# Mutating a minibinder against a SpoVG family protein

The target was a septation protein of the SpoVG family from Planctomycetota, possibly a single domain of it.

Target sequence: MIDLTDLRFTSAPPHLRASGLLGWVRFVTLDGLVIDGVGVRRTREGIFALSFPERTSRDGTRHAIVRPVDDRTRREIEDAVFDALDIDPEEVQP

Starting binder sequence: MSESQRLEIEFRRLADEGDADGVVAVFGAVVAAIDANDDEDERNRLLQVGTEAYFFWMENFAQ

Predicted starting complex, target first:
Amino acid sequence: MIDLTDLRFTSAPPHLRASGLLGWVRFVTLDGLVIDGVGVRRTREGIFALSFPERTSRDGTRHAIVRPVDDRTRREIEDAVFDALDIDPEEVQP
Amino acid sequence: MSESQRLEIEFRRLADEGDADGVVAVFGAVVAAIDANDDEDERNRLLQVGTEAYFFWMENFAQ
């Protein structure tokens, strides 16, 4: 799914990092699509997760631009990204 | 209306008006809302609003 040799990370500014958004990743699928703007976030419990980009309609409804097809796929993508970034998704961080 | 919906609407209005101080204020409100919220889905939506406001400010006002 993901070509790990093409994965890039951009760090978020300090005030977003303090609120749990560490930055954004860009990666390329094996079919040659660049997926960009995927947030790397940390929950209040310290668990790391990916935040896939969304678009907001005029009425405030949010729609996924790109997203994993199911939870298994999401976990597989997250595992690959976090391994490439050397992030322990279950490590509690201050 | 959720807090993330409310702040997204306010951001879009202020951005359309070119109100740089307003965009900074909305960003601050988003950060405060993230820190106050216990619903991880809403926190995620707020972080996306914060991302939008940050890059809009960087592209239009920071330089």

All structures and binding effects described here came from computation, not measurement.

## 1. F27A and N37S

Once F27A and N37S were introduced, predicted binding became far weaker. Binder F27, in helix 2, had rested against target H15 and L16, while loop residue N37 had made a backbone hydrogen bond to target R44. The mutant could not be placed reliably on the target. Losing the aromatic ring plausibly cost nonpolar contact, but the two mutations were not separated, and neither was kept.

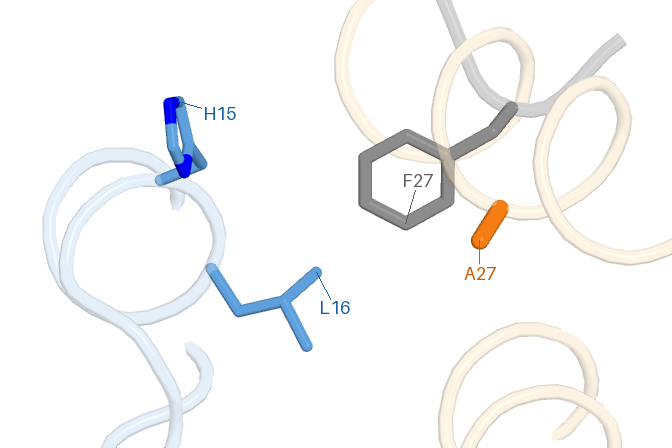
Binder mutation F27A, with the old side chain in gray, the new one in orange, and target H15 and L16 in blue. Only one of the repeated predictions is pictured each time, with dashes for its possible hydrogen bonds; some don't hold up in repeat predictions, and the text doesn't count them.

## 2. Q5E and F55K

Modelled binding under Q5E and F55K was severely impaired. Binder Q5, in helix 1, had only grazed target G60, whereas F55, in helix 3, had lain against target W24. No dependable bound structure emerged. Replacing an aromatic ring with a charged side chain beside a tryptophan seemed the likelier cause, and the pair was dropped.

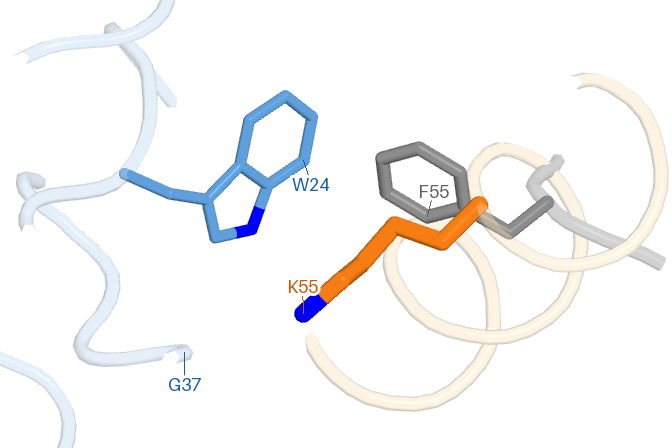
Binder mutation F55K beside target W24 and G37.

## 3. Y54M

Against the target, Y54M made for a far worse predicted binder. Binder Y54, in helix 3, had leaned on target P13, and aromatic faces often pair well with proline rings. The mutant's binding position was uncertain, but this single mutation suggested that a flexible hydrophobic chain could not stand in for tyrosine. Y54 stayed.

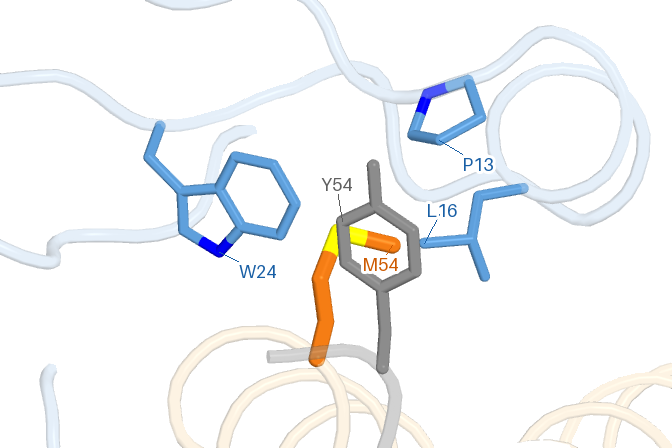
Binder mutation Y54M with target P13, L16 and W24.

## 4. A36Q and F55T

With A36Q and F55T in place, the binder was predicted to become much weaker. Binder A36, in helix 2, had brushed target R44, and F55 had covered part of target W24. The new contacts could not be established. Small, polar threonine probably offered the tryptophan too little surface, in line with step 2, although F55 had again changed alongside another residue. Both mutations were discarded.

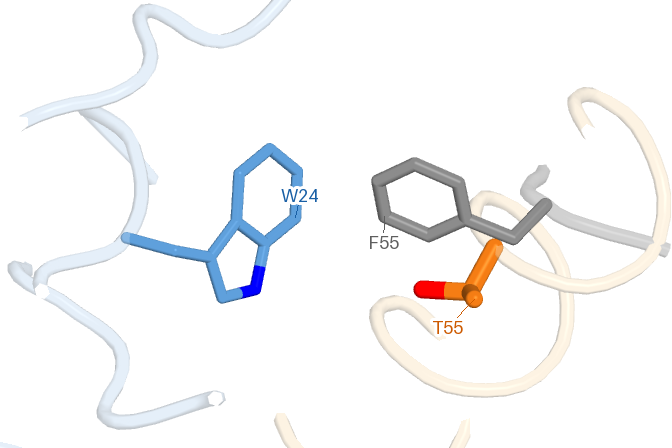
Binder mutation F55T next to target W24.

## 5. G50I

Computed binding under G50I was impaired. Binder G50, in helix 3, had made only glancing contact with target L16, and the mutant lacked a trustworthy placement. Glycine may have allowed a close approach that a branched side chain obstructed, even a hydrophobic one. The starting sequence remained the best design so far.

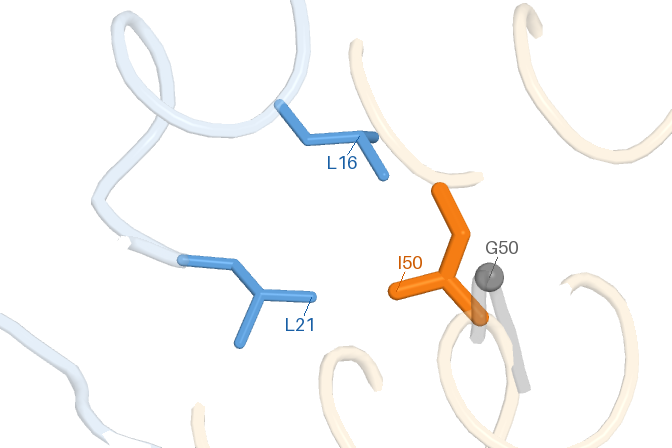
Binder mutation G50I near target L16 and L21.

## 6. E40F

E40F made for a much worse binder in the prediction. Binder E40, in helix 3, had formed a salt bridge with target R41, touched T43 and hydrogen-bonded to the backbone of R44. The mutant complex was too uncertain to read, but a phenylalanine side chain could supply neither polar interaction. That loss apparently outweighed any relief from removing a negative charge near target E45, and E40 was retained.

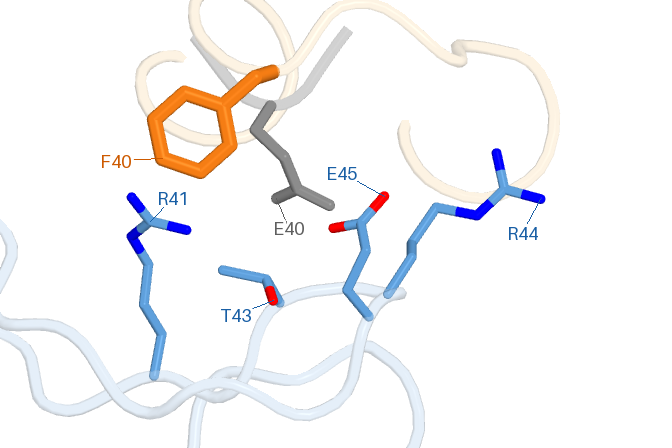
Binder mutation E40F among target R41, T43, R44 and E45.

## 7. A36H and Y54F

Once A36H and Y54F were introduced, the binder was expected to bind more weakly. Binder A36 had lain at the fringe of target R44 and Y54 against target P13; their replacements could not be located with confidence. The decline was milder than with Y54M, perhaps because the ring survived. Either the missing hydroxyl or the new histidine could have caused it, and neither mutation went forward.

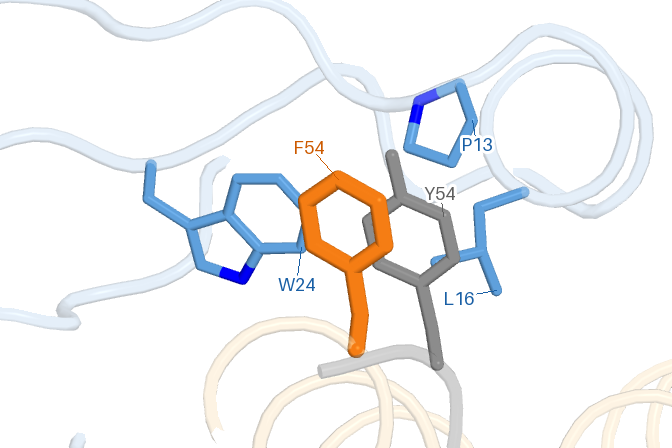
Binder mutation Y54F with target P13, L16 and W24.

## 8. G50V and E52W

Binding to the target under G50V and E52W was predicted to suffer. In binder helix 3, G50 had sat just within reach of target L16, and E52 had formed a salt bridge with target R62. No reliable arrangement was found for the mutant. Valine may have crowded the site, as suspected for isoleucine in step 5, while tryptophan removed the charge needed for the bridge. The pair was set aside.

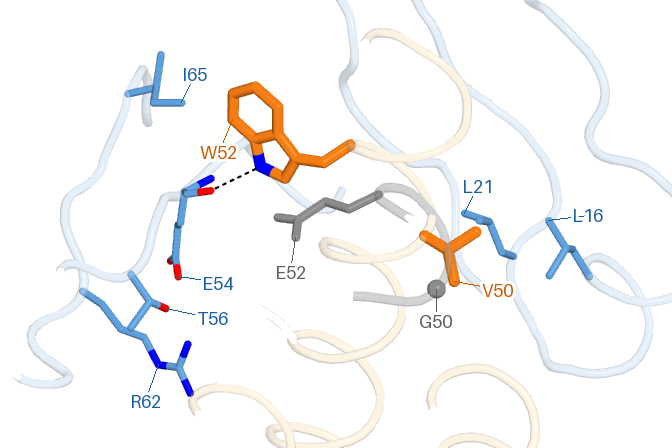
Binder mutations E52W and G50V with target L16, L21, E54, T56, R62 and I65.

## 9. E8Y and N44D

Against the target, E8Y and N44D made for a better predicted binder. In binder helix 1, E8 had touched and hydrogen-bonded to target T56 and formed a salt bridge with target R62. Y8 gave up the bridge but stayed against T56, hydrogen-bonding to its backbone. Nearby, binder Q5 settled against target G60, and binder I9 against target D59.

In binder helix 3, D44 kept the asparagine's contact with target R41 and its hydrogen bond to target S51, while adding a salt bridge to R41. A complementary charge on a similarly shaped side chain could have helped, as could closer seating of helix 1. Both mutations entered the best design so far.

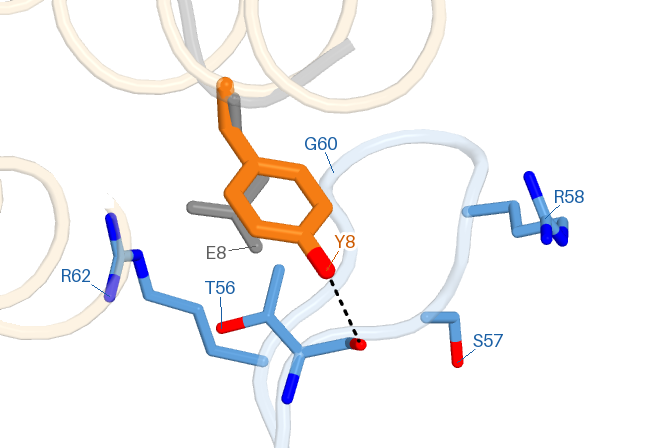
Binder mutation E8Y beside target T56, S57, R58, G60 and R62.

## 10. F27Y and Y54I

Once F27Y and Y54I were added, modelled binding became far weaker than for the step 9 design. Binder F27 had met target H15 and L16, and binder Y54 had met target P13. The mutant had no well-defined binding position. Isoleucine removed the ring at position 54, as methionine had, so the added hydroxyl at position 27 could not be judged separately. Neither was kept.

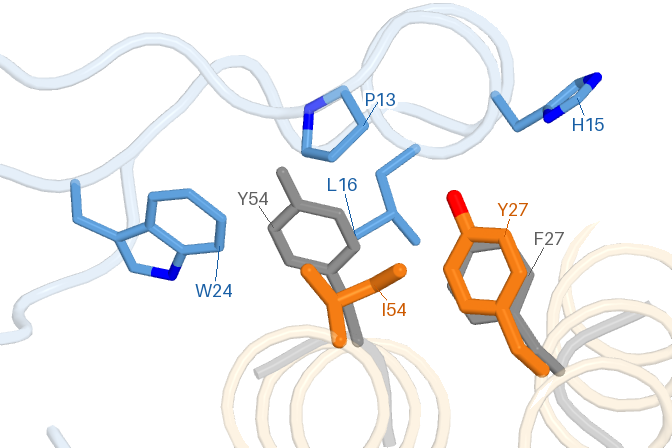
Binder mutations F27Y and Y54I with target P13, H15, L16 and W24.

## 11. G28F

Predicted binding under G28F was improved. Binder G28, in helix 2, had made no lasting contact with the target, whereas F28 reached target H15, which binder F27 already touched. The added ring probably extended this aromatic patch, and replacing glycine may also have steadied the helix. G28F joined E8Y and N44D in the best design so far.

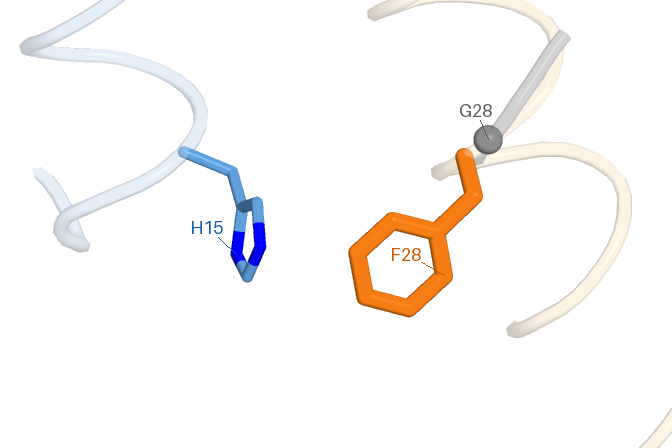
Binder mutation G28F next to target H15.

## 12. F27D and L46H

F27D and L46H made for a far worse binder in the model. Binder D27 still touched target H15 and gained a hydrogen bond to it, but lost the phenylalanine's contact with target L16. Binder D35 and R43 also lost their hydrogen bonds to target S19. A carboxylate seemed poorly suited to a site beside leucine. Binder position 46, in helix 3, had no steady target contact before or after, though histidine could have disturbed the fold. Both mutations were dropped.

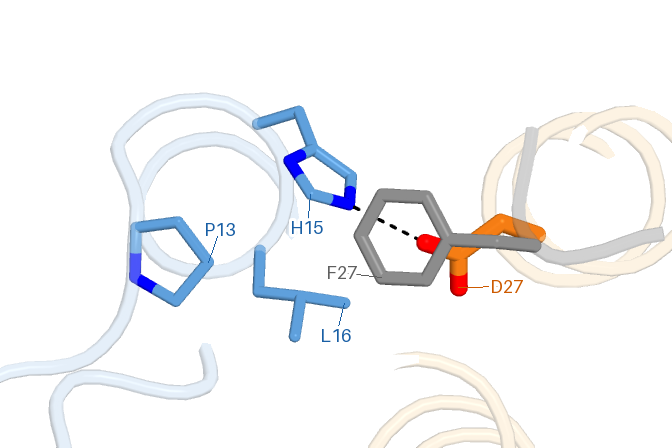
Binder mutation F27D with target P13, H15 and L16.

## 13. I9Q and L47D

With I9Q and L47D introduced, the binder was computed to be much weaker. Binder I9 had rested on target D59, while Q9 only skimmed R58 and D59. In binder helix 3, L47 had lain against target L21 and R41; D47 stayed beside L21 and formed a salt bridge with R41. The hydrogen bond from binder D35 to target S19 disappeared. Burying a charge beside leucine may have cost more than the bridge returned, and the pair was rejected.

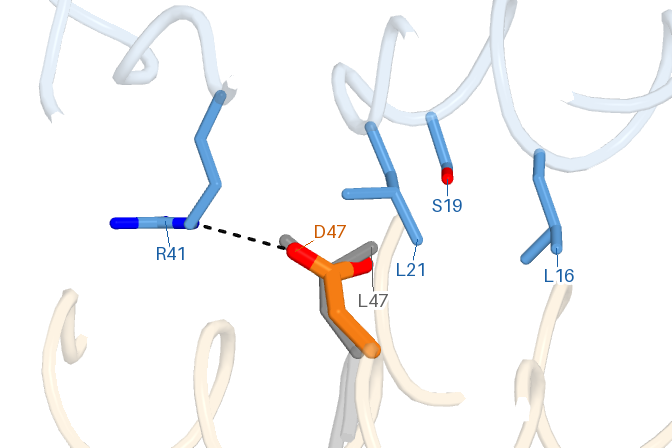
Binder mutation L47D among target L16, S19, L21 and R41.

## 14. Q5L and R43E

Expected binding under Q5L and R43E was impaired. Binder L5 kept the contact with target G60 and also reached R58. Binder R43, in helix 3, had hydrogen-bonded to the backbone of target S19 and lain against target R44, despite the like charges of R41 and R44. E43 formed salt bridges with those arginines instead.

However, binder D35 lost its hydrogen bonds to target S19 and R44, and binder I9 left target D59. Better charge matching apparently did not offset the disturbance to surrounding contacts. Neither mutation was carried forward.

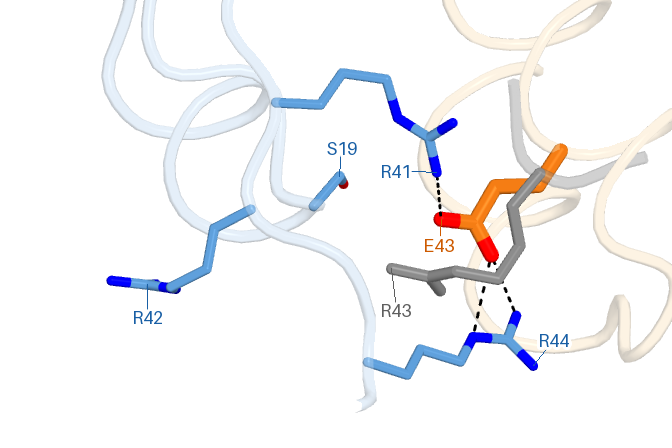
Binder mutation R43E near target S19, R41, R42 and R44.

## 15. I9Q and V31I

Against the target, I9Q and V31I left the binder essentially unchanged in the prediction. Binder Q9 exchanged the isoleucine's packing against target D59 for a hydrogen bond to its backbone. In binder helix 2, V31 had lightly brushed target H15, L16 and S19, and I31 sat more fully against H15 and L16. The tolerance of I9Q here pointed to L47D as the likelier problem in step 13. The step 11 design remained the best so far.

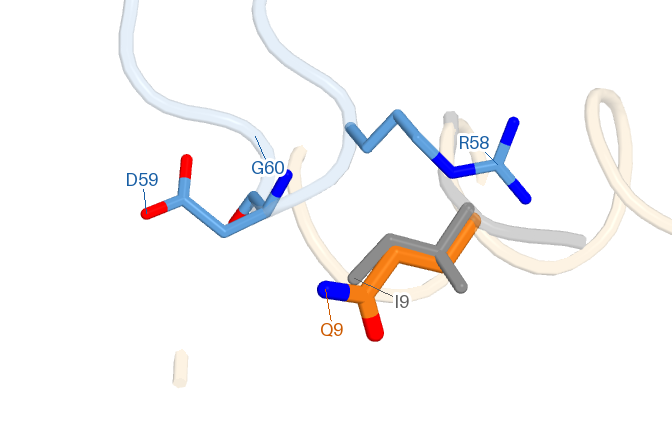
Binder mutation I9Q beside target R58, D59 and G60.

## 16. F28K and L47P

Once F28K and L47P were introduced, predicted binding weakened sharply. Binder F28 had contacted target H15, and binder L47 had contacted target L21 and R41. No credible complex was obtained. Lysine removed the ring gained in step 11, and proline probably distorted helix 3 as well as shortening the side chain. Their shares of the loss were unknown, and both were discarded.

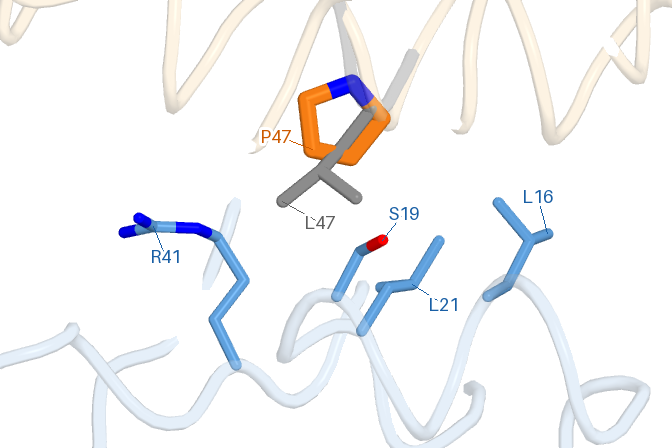
Binder mutation L47P with target L16, S19, L21 and R41.

## 17. I34V and F56H

Modelled binding under I34V and F56H was greatly improved. In binder helix 2, the smaller V34 rested against target S19 as I34 had. Binder position 56, in helix 3, made no persistent target contact as either residue, and binder D44 lost its salt bridge with target R41. The contacts did not explain the gain, and neither mutation could be credited alone. Both were kept.

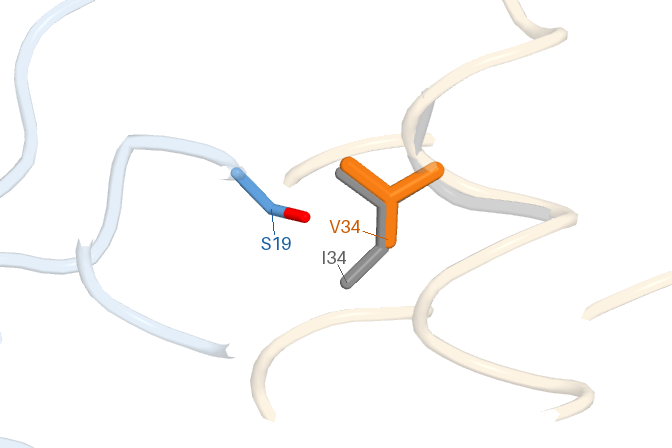
Binder mutation I34V next to target S19.

## The resulting design

The best design overall came from step 17 and carried E8Y, G28F, I34V, N44D and F56H. It was predicted to bind far better than the start, with a confidently modelled interface.

Final binder sequence: MSESQRLYIEFRRLADEGDADGVVAVFFAVVAAVDANDDEDERDRLLQVGTEAYFHWMENFAQ

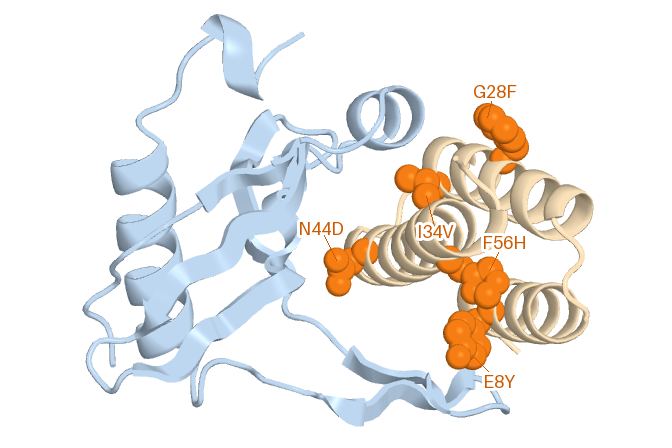
The whole final complex, with the target in pale blue, the binder in pale orange and the side chains that differ from the start as orange spheres.

## What this target wants from a binder

The predictions favored aromatic and hydrophobic cover over target P13, H15, L16, L21 and W24. On the binder, this meant phenylalanines at 27, 28 and 55, tyrosine at 54 and leucine at 47, with glycine at 50 apparently leaving room. Single mutations supported F28, G50 and Y54; the case for F27, L47 and F55 rested on paired changes.

Around target S19, R41, R44 and S51, the predictions favored a polar network built from binder D35, D38, E40, R43, D44 and Q48, with V34 alongside. The acid at position 40 had the most direct support. Along target T56 to G60, the preferred design used binder Y8 for both packing and a backbone hydrogen bond, Q5 and I9 for further contact, and D16 for a salt bridge to target R58. Glutamine at binder position 9 was tolerated together with V31I.

The predictions argued against removing the binder's interface rings, adding branched bulk at 50, replacing the acid at 40 with a hydrophobic ring, or placing a charge or proline at 47. They also gave no reason to pursue salt bridges at the expense of neighbouring contacts: designs containing D47 or E43 gained bridges yet were predicted to bind more weakly.